# Shaping an antibody against Immunity protein 22

The surface covered by this antibody Fv lay across strands, loops and a helix of Immunity protein 22 from Bacilli, where charged side chains alternated with nonpolar patches and exposed backbone. All structures and changes in binding described here were predicted by computation, and none was observed in an experiment.

Target sequence, possibly one domain of the protein: MKTDNTVSIWIGNFKNLTELENYIDLTYDDEGEIVVSDFFNDFKIDINDIDEDLIEKAVLPNETNDISIILRTASYEEQLLCKLNALESLTINKGNTVVLIYNYAYDGSVKSSDYLNFITSVDYR

Starting antibody: VH: QITLKESGPTLVKPTQTLTLTCTFSGFSQSISNSGVSWIRQPPGKALEWLASIRLGNDKTNNPSLKSRLTVTKDTSKNQVVLTMTNMDPVDTATYYCARPLGSYAAVEIFGIWGQGTLVTVSS VL: DIQMTQSPSSLSTSVGDRVTITCRASQDINYFLAWYQQKPGKAPKLLIYAATILESGVASRFSGSGSGTDFTFTISSLQPEDVATYFCQQSFSRPLTFGQGTKLEIK

This is the structural model for those sequences.
Amino acid sequence: MKTDNTVSIWIGNFKNLTELENYIDLTYDDEGEIVVSDFFNDFKIDINDIDEDLIEKAVLPNETNDISIILRTASYEEQLLCKLNALESLTINKGNTVVLIYNYAYDGSVKSSDYLNFITSVDYR
Amino acid sequence: QITLKESGPTLVKPTQTLTLTCTFSGFSQSISNSGVSWIRQPPGKALEWLASIRLGNDKTNNPSLKSRLTVTKDTSKNQVVLTMTNMDPVDTATYYCARPLGSYAAVEIFGIWGQGTLVTVSS
Amino acid sequence: DIQMTQSPSSLSTSVGDRVTITCRASQDINYFLAWYQQKPGKAPKLLIYAATILESGVASRFSGSGSGTDFTFTISSLQPEDVATYFCQQSFSRPLTFGQGTKLEIK
Repeated sequence: MKTDNTVSIWIGNFKNLTELENYIDLTYDDEGEIVVSDFFNDFKIDINDIDEDLIEKAVLPNETNDISIILRTASYEEQLLCKLNALESLTINKGNTVVLIYNYAYDGSVKSSDYLNFITSVDYR
Repeated sequence: QITLKESGPTLVKPTQTLTLTCTFSGFSQSISNSGVSWIRQPPGKALEWLASIRLGNDKTNNPSLKSRLTVTKDTSKNQVVLTMTNMDPVDTATYYCARPLGSYAAVEIFGIWGQGTLVTVSS
Repeated sequence: DIQMTQSPSSLSTSVGDRVTITCRASQDINYFLAWYQQKPGKAPKLLIYAATILESGVASRFSGSGSGTDFTFTISSLQPEDVATYFCQQSFSRPLTFGQGTKLEIK
């Protein structure tokens, strides 16, 4: 659901950026039509609810369970860390990959795929 | 395997606008949505990061050059274009495009580089 | 902006010697540091990232250490093909910044 001032966060594992891009990027077929990626299919996300210009993603050099490292220099980093650190029961497994979709509140209907786990949605401002 | 190649003029006069194109190849299943950074190196000097464009058209510019730089992406041609206005002899450098590991600074580490193109700015 | 200061600016030594190059950041950059090799007329080649991790296909004589502000790049036994300029780069924050380089030569 499009939701101003909310970011949805996934953490997981990929070998490199190319594999993450293959999983998440929207592409076009030979006729110019959008091909919905495995990420959006796996999490049952309607691509009309997101703005692809508001997606941040990264494959870090090292796995970590420290959110302050995973989110280093992400947009609104300080606000995100404040909100996430306030969540009492937030637990993340070690991961090297993060996906952030800004102005989108994922409903949590799918908790994980083979590659990514949905963590939470928080207000970033 | 993705490869990158810079193209554009090698000689530019002061005050002119430089336009450089980074062309991707080897990306077999998608139109280019790969992140690209532009980095330059004046002869005998350190590398200088200029700008990045990443998946979803997220763009950042070096603040010291911000008003002079424009980066655009043409997914139909697998190209990223750098435009730099008001060129000066101090802008003489080899210009590279390179592929970073992700969308934000903590992962902008460049494992794949183009061969570079020398741009000379002189009257 | 985060300034990266390399030392020495040039180094001349013999094949088989241990080479040590240092890089100092003007502020704490955690482990967000990479080392590159650049030969004349060529693009930089990534050797080490995350301060200590060797890129795939890079010879094991290359290594990196450090965190925070002080970082070290080492060639355990210099080979003739290692003649190049070596640069560090921080990826902690934008603008991304590089060291001035260390030119390595063989006596």

Antibody residues are marked HC (heavy chain) or LC (light chain), and unmarked residues belong to the target. Numbering runs sequentially along each chain.

At the start, HC Arg54 in CDR-H2 formed a salt bridge with Glu56, while CDR-H3 lay along Glu56 to Ala58 and hydrogen-bonded to Thr73. The light chain covered Pro61, Ile69 and Arg72. Each round was compared with the reference, the best design up to that point.

## Round 1: Tyrosine in place of HC Asn33, histidine in place of HC Leu55, valine in place of HC Arg99, glutamate in place of LC Phe92

These swaps brought a predicted loss, and the starting design remained the reference. LC Phe92 had rested against Arg72, whereas the three HC residues had made little or no contact. The variant could not be placed reliably on the target, so the cause stayed uncertain.

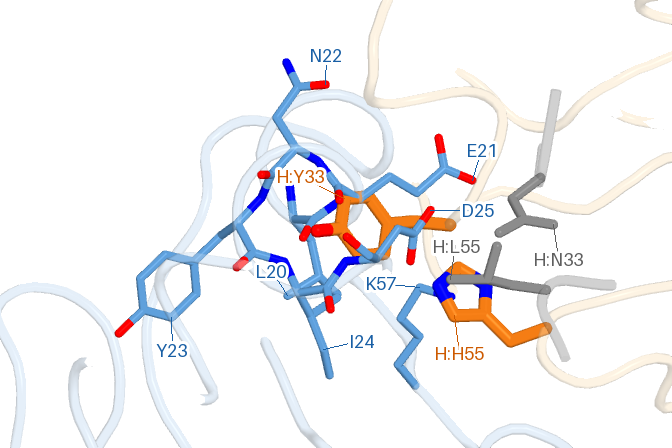
Histidine in place of HC Leu55 and tyrosine in place of HC Asn33 are overlaid on the earlier pose near Leu20 to Asp25 and Lys57, with old side chains gray, new ones orange and target residues blue. Dashes in these pictures mark polar contacts in a single prediction; the text counts only contacts that most of the models share.

## Round 2: Glutamate in place of HC Ser34

Predicted binding hardly changed, and the swap was dropped. Neither side chain at this CDR-H1 position engaged the target steadily. Elsewhere, HC Ser103 lost its packing against Lys57 at no evident cost.

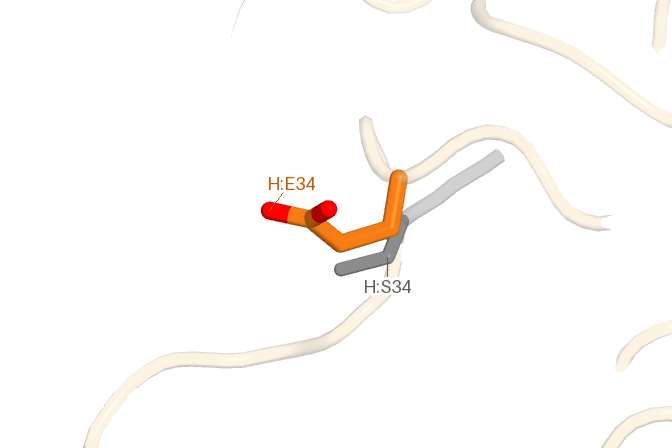
Glutamate is shown in place of HC Ser34, with no target residue near enough to draw.

## Round 3: Tyrosine in place of HC Asp58

The variant was predicted to bind about as well as the reference and was set aside. The aspartate in CDR-H2 had no steady partner, while the ring reached Ser75 and Tyr76, and HC Ser103 now met Leu17. Added contact alone was evidently not enough.

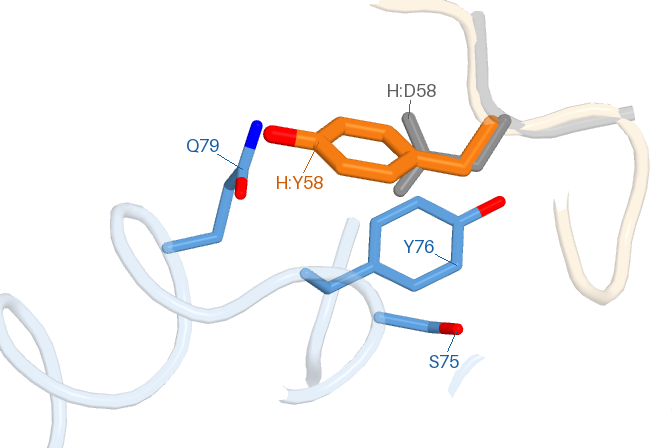
Tyrosine in place of HC Asp58 appears with Ser75, Tyr76 and Gln79.

## Round 4: Proline in place of HC Leu101, phenylalanine in place of HC Tyr104, aspartate in place of both LC Asn30 and LC Tyr31

The prediction stayed level, so the reference stood. The antibody shifted, and the ring at HC 104 moved from Ala58 to Leu60 and Pro61. LC Asp31 only grazed Asn62, where the tyrosine had leaned on Ile69. LC 30 still skimmed Ile69, and HC 101 still lacked a partner. New packing on Ser75 and Thr73 may have offset what was lost.

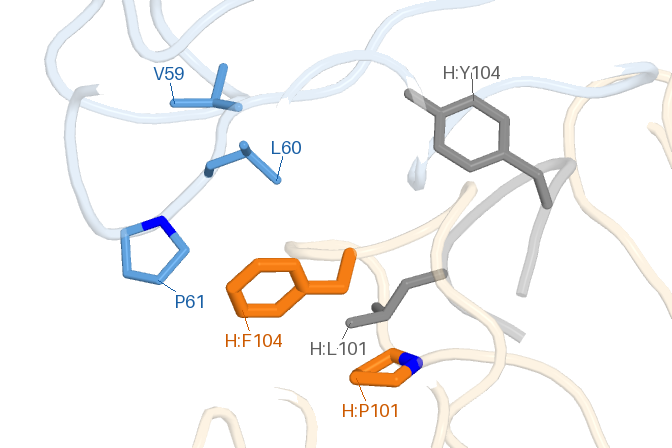
Phenylalanine in place of HC Tyr104 and proline in place of HC Leu101 appear with Val59, Leu60 and Pro61.

## Round 5: Isoleucine in place of HC Leu55, aspartate in place of HC Asn57, phenylalanine in place of both HC Tyr104 and LC Asn30

This set gave a predicted gain, and all four swaps entered the reference. HC Leu55 had merely brushed the target's Ile55, but its replacement nestled against Leu54, Glu56 and Tyr102 and hydrogen-bonded through its backbone to Ser75. Isoleucine branches closer to the backbone than leucine does, which may have suited this patch.

HC Phe104 kept the contact with Ala58, reached Leu17 and made a backbone-to-backbone hydrogen bond with Lys57. LC Phe30 turned a glancing contact with Ile69 into nonpolar packing, and HC Asp57 came just within reach of Tyr76. No single swap could be credited.

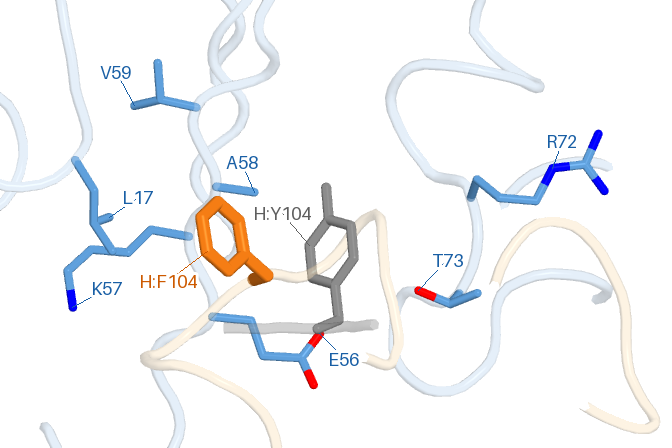
Phenylalanine in place of HC Tyr104 is drawn with Leu17, Lys57, Ala58 and their neighbours.

## Round 6: Glutamine in place of HC Ile55, methionine in place of HC Gly56, histidine in place of HC Ala105, alanine in place of LC Phe32

The variant was predicted to bind more weakly and was discarded. HC Gln55 hydrogen-bonded to Glu56 but gave up Leu54 and Tyr102, and the short LC Ala32 lost Ile69 and Arg72. The HC Arg54 salt bridge also disappeared. These losses probably outweighed the new packing of HC Met56 on Leu54 and HC His105 on Glu56.

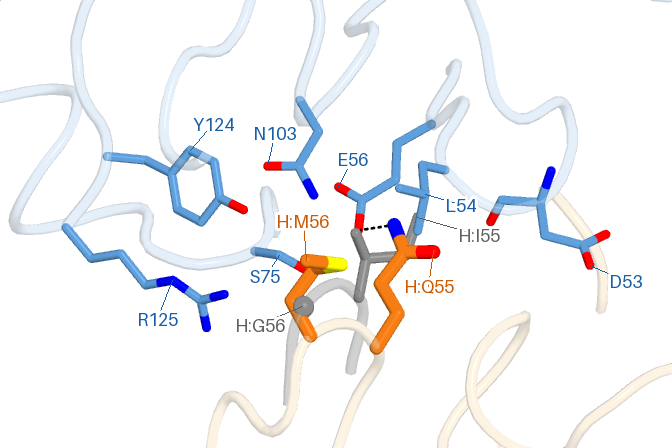
Glutamine in place of HC Ile55 and methionine in place of HC Gly56 appear with Leu54, Glu56, Ser75 and Arg125.

## Round 7: Tryptophan in place of LC Phe32

A large predicted loss followed, so phenylalanine stayed. Its ring in CDR-L1 had lain against Ile69 and Arg72. Tryptophan kept Arg72 but traded Ile69 for Leu60, suggesting that the bulkier ring could not sit in the same space.

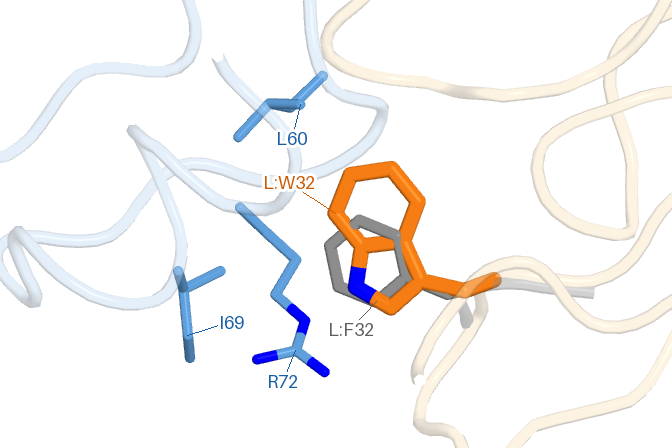
Tryptophan in place of LC Phe32 is shown with Leu60, Ile69 and Arg72.

## Round 8: Phenylalanine in place of HC Arg54

The antibody was predicted to bind far more weakly, and the swap was rejected. Arginine had paired with Glu56 and hydrogen-bonded to the Thr73 backbone. The uncharged ring could do neither and scarcely reached Ser75. Neighbouring HC Ile55 and HC Gly56 lost their backbone hydrogen bonds too, so the arginine probably helped seat the whole loop.

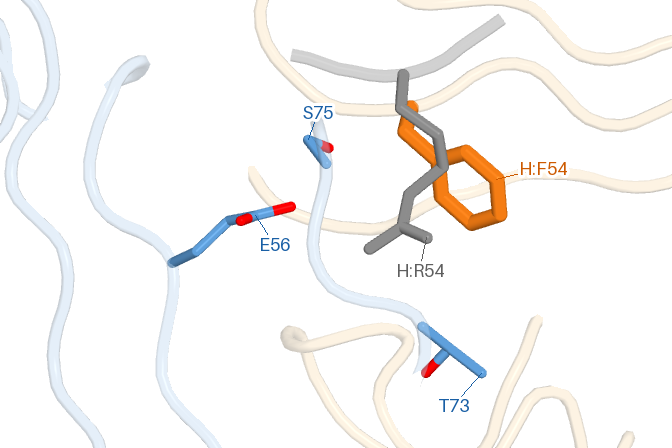
Phenylalanine in place of HC Arg54 is shown with Glu56, Thr73 and Ser75.

## Round 9: Isoleucine in place of HC Ala105

Neither gain nor loss was predicted, and alanine remained. This CDR-H3 position exchanged a backbone hydrogen bond to Thr73 for packing against Glu56, apparently an even trade.

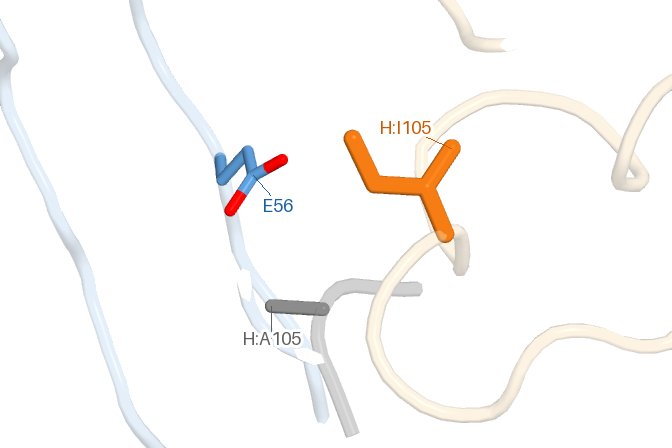
Isoleucine in place of HC Ala105 appears beside Glu56.

## Round 10: Leucine in place of HC Ser32

The swap left predicted binding much as it was and was not kept. Both side chains only brushed Asp53. Elsewhere, HC Ser30 settled against Asp53, while HC Ala106 lost a backbone hydrogen bond to Thr73.

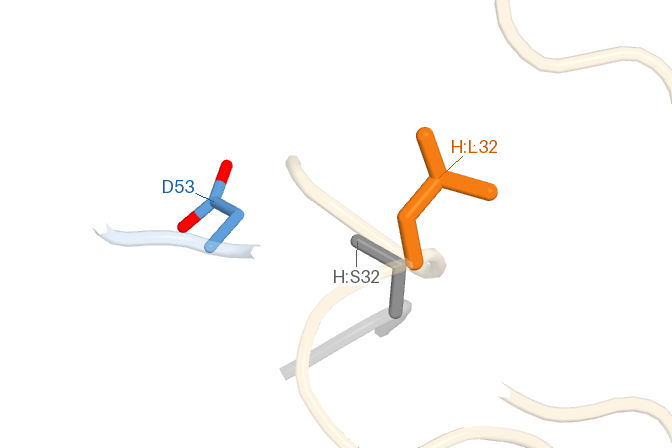
Leucine in place of HC Ser32 is drawn with Asp53.

## Round 11: Threonine in place of HC Arg54, proline in place of HC Asp58, arginine in place of HC Ala105, leucine in place of HC Val107

The predicted loss was large, and the reference held. There, HC Arg54 paired with Glu56, and all four original residues hydrogen-bonded to Thr73 or Tyr76. The variant had no dependable pose. Round 8 made the loss of HC Arg54 a likely contributor, though the other swaps may have mattered too.

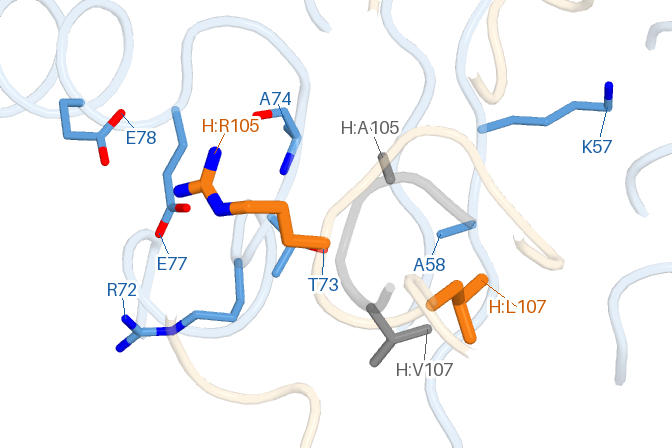
Arginine in place of HC Ala105 and leucine in place of HC Val107 are overlaid on the earlier pose near Lys57, Arg72, Thr73 and Glu77.

## Round 12: Lysine in place of HC Gln29

Predicted binding was essentially unchanged, so glutamine stayed. Lysine formed a salt bridge with Glu52 from a CDR-H1 position that had lacked a partner. Such a pair at the rim may barely repay the cost of displacing water.

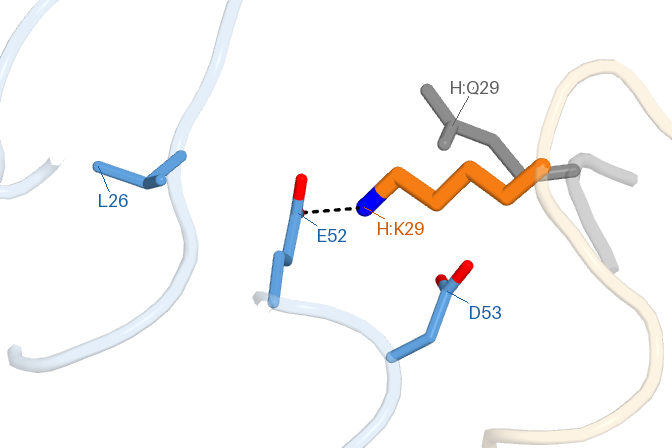
Lysine in place of HC Gln29 appears with Leu26, Glu52 and Asp53.

## Round 13: Valine in place of HC Ile55, asparagine in place of LC Tyr31, tyrosine in place of both HC Asp58 and LC Phe92

Together these produced a predicted loss and were dropped. HC Val55 kept its packing partners but lost the hydrogen bond to Ser75, and HC Tyr58 likewise lost the one to the Tyr76 backbone. LC Asn31 only skimmed Pro61 and Asn62, which the ring had covered, while LC Tyr92 held Arg72 as before. New hydrogen bonds elsewhere, to Asp53 and Thr73, apparently did not compensate.

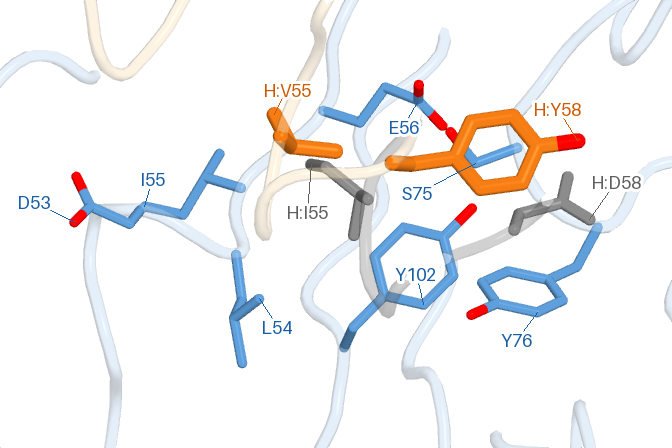
Valine in place of HC Ile55 and tyrosine in place of HC Asp58 appear with Leu54, Glu56, Ser75, Tyr76 and Tyr102.

## Round 14: Asparagine in place of HC Ser103, glutamate in place of LC Phe32, methionine in place of both LC Tyr31 and LC Phe92

This variant was predicted to bind much more weakly and went no further. LC Glu32 gained a salt bridge with Arg72 but left Ile69, as did LC Phe30. LC Met31 lost Pro61 and Asn62, and LC Met92 kept only the backbone hydrogen bond to Arg72. HC 103 remained marginal. Removing three aromatic rings plausibly cost more than the charge pair returned.

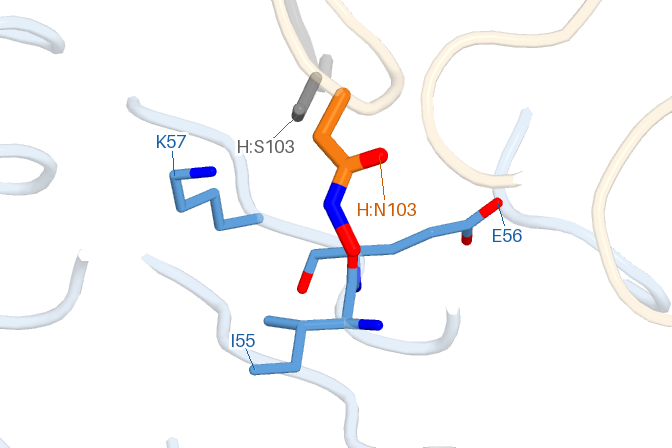
Asparagine in place of HC Ser103 is shown with the target's Ile55, Glu56 and Lys57.

## Round 15: Alanine in place of HC Gly56

The antibody was predicted to bind more tightly and became the reference. Alanine preserved the backbone hydrogen bonds to Tyr76 and Arg125 and added packing against Tyr102 and Tyr124. HC Asp58 also gained a backbone hydrogen bond to Tyr76. The methyl group probably filled a small gap and may have stiffened CDR-H2.

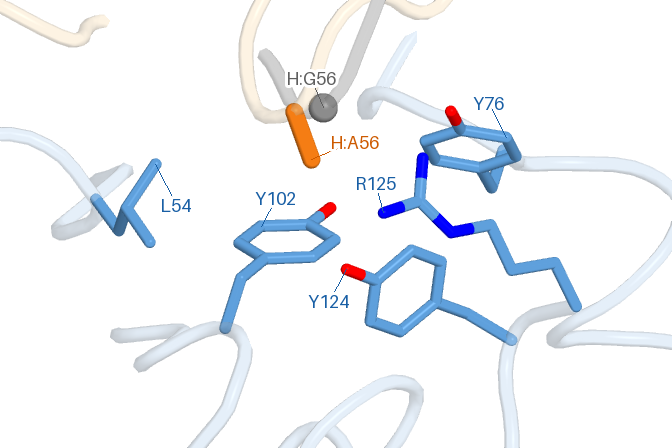
Alanine in place of HC Gly56 is drawn with Leu54, Tyr76, Tyr102, Tyr124 and Arg125.

## Round 16: Asparagine in place of HC Ser32

No appreciable change was predicted, and serine was retained. It had no steady contact in this reference, and asparagine only grazed Asp53, much as leucine had.

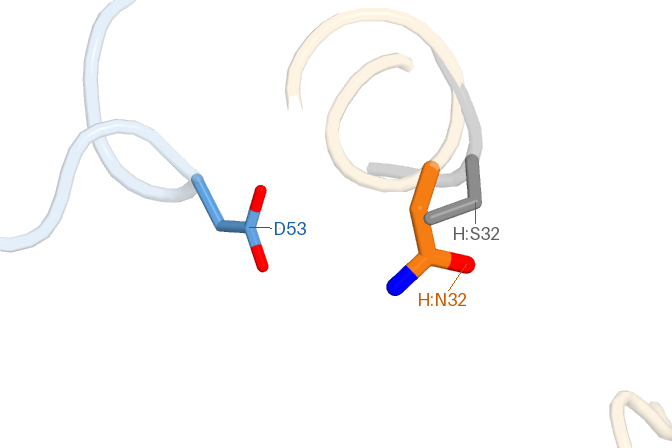
Asparagine in place of HC Ser32 appears beside Asp53.

## The resulting design

The best design came from round 15 and carried HC Ile55, HC Ala56, HC Asp57, HC Phe104 and LC Phe30. It was predicted to bind far more tightly than the starting antibody, with moderate confidence in the modelled interface.

Final sequence: VH: QITLKESGPTLVKPTQTLTLTCTFSGFSQSISNSGVSWIRQPPGKALEWLASIRIADDKTNNPSLKSRLTVTKDTSKNQVVLTMTNMDPVDTATYYCARPLGSFAAVEIFGIWGQGTLVTVSS VL: DIQMTQSPSSLSTSVGDRVTITCRASQDIFYFLAWYQQKPGKAPKLLIYAATILESGVASRFSGSGSGTDFTFTISSLQPEDVATYFCQQSFSRPLTFGQGTKLEIK

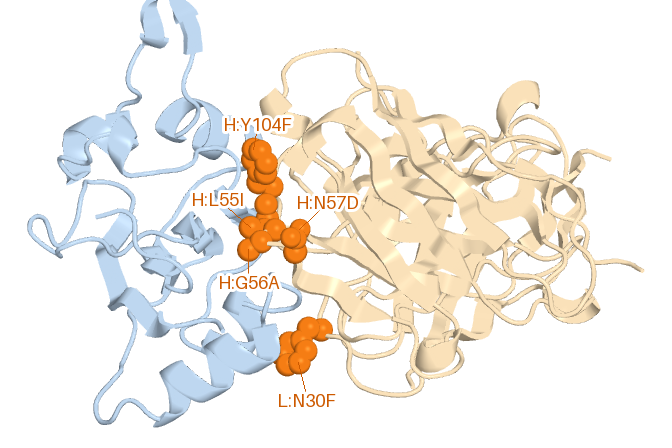
The whole final complex shows the target in pale blue, the antibody in pale orange and side chains that differ from the start as orange spheres.

## What this target wants from a binder

The predictions favored a closely fitted CDR-H2: arginine at HC 54 to pair with Glu56, isoleucine at HC 55 against Leu54 and Tyr102, and a small alanine at HC 56 against Tyr102 and Tyr124. Hydrogen bonds from HC Asp58 to Tyr76 and from the CDR-H3 backbone to Thr73 accompanied this core. HC Asp57 and HC Phe104 were never tested alone and were not among the final contacts, so their value remained uncertain.

On the light chain, the predictions favored aromatic rings at LC 30, LC 31, LC 32 and LC 92 over Pro61, Ile69 and Arg72. Only LC 32 was tested alone, and there phenylalanine was strongly preferred to tryptophan.

The changes to avoid were replacing HC Arg54, enlarging LC Phe32, and combinations that stripped away the light chain's rings. Single swaps in CDR-H1 brought no predicted gain, even when they added a salt bridge.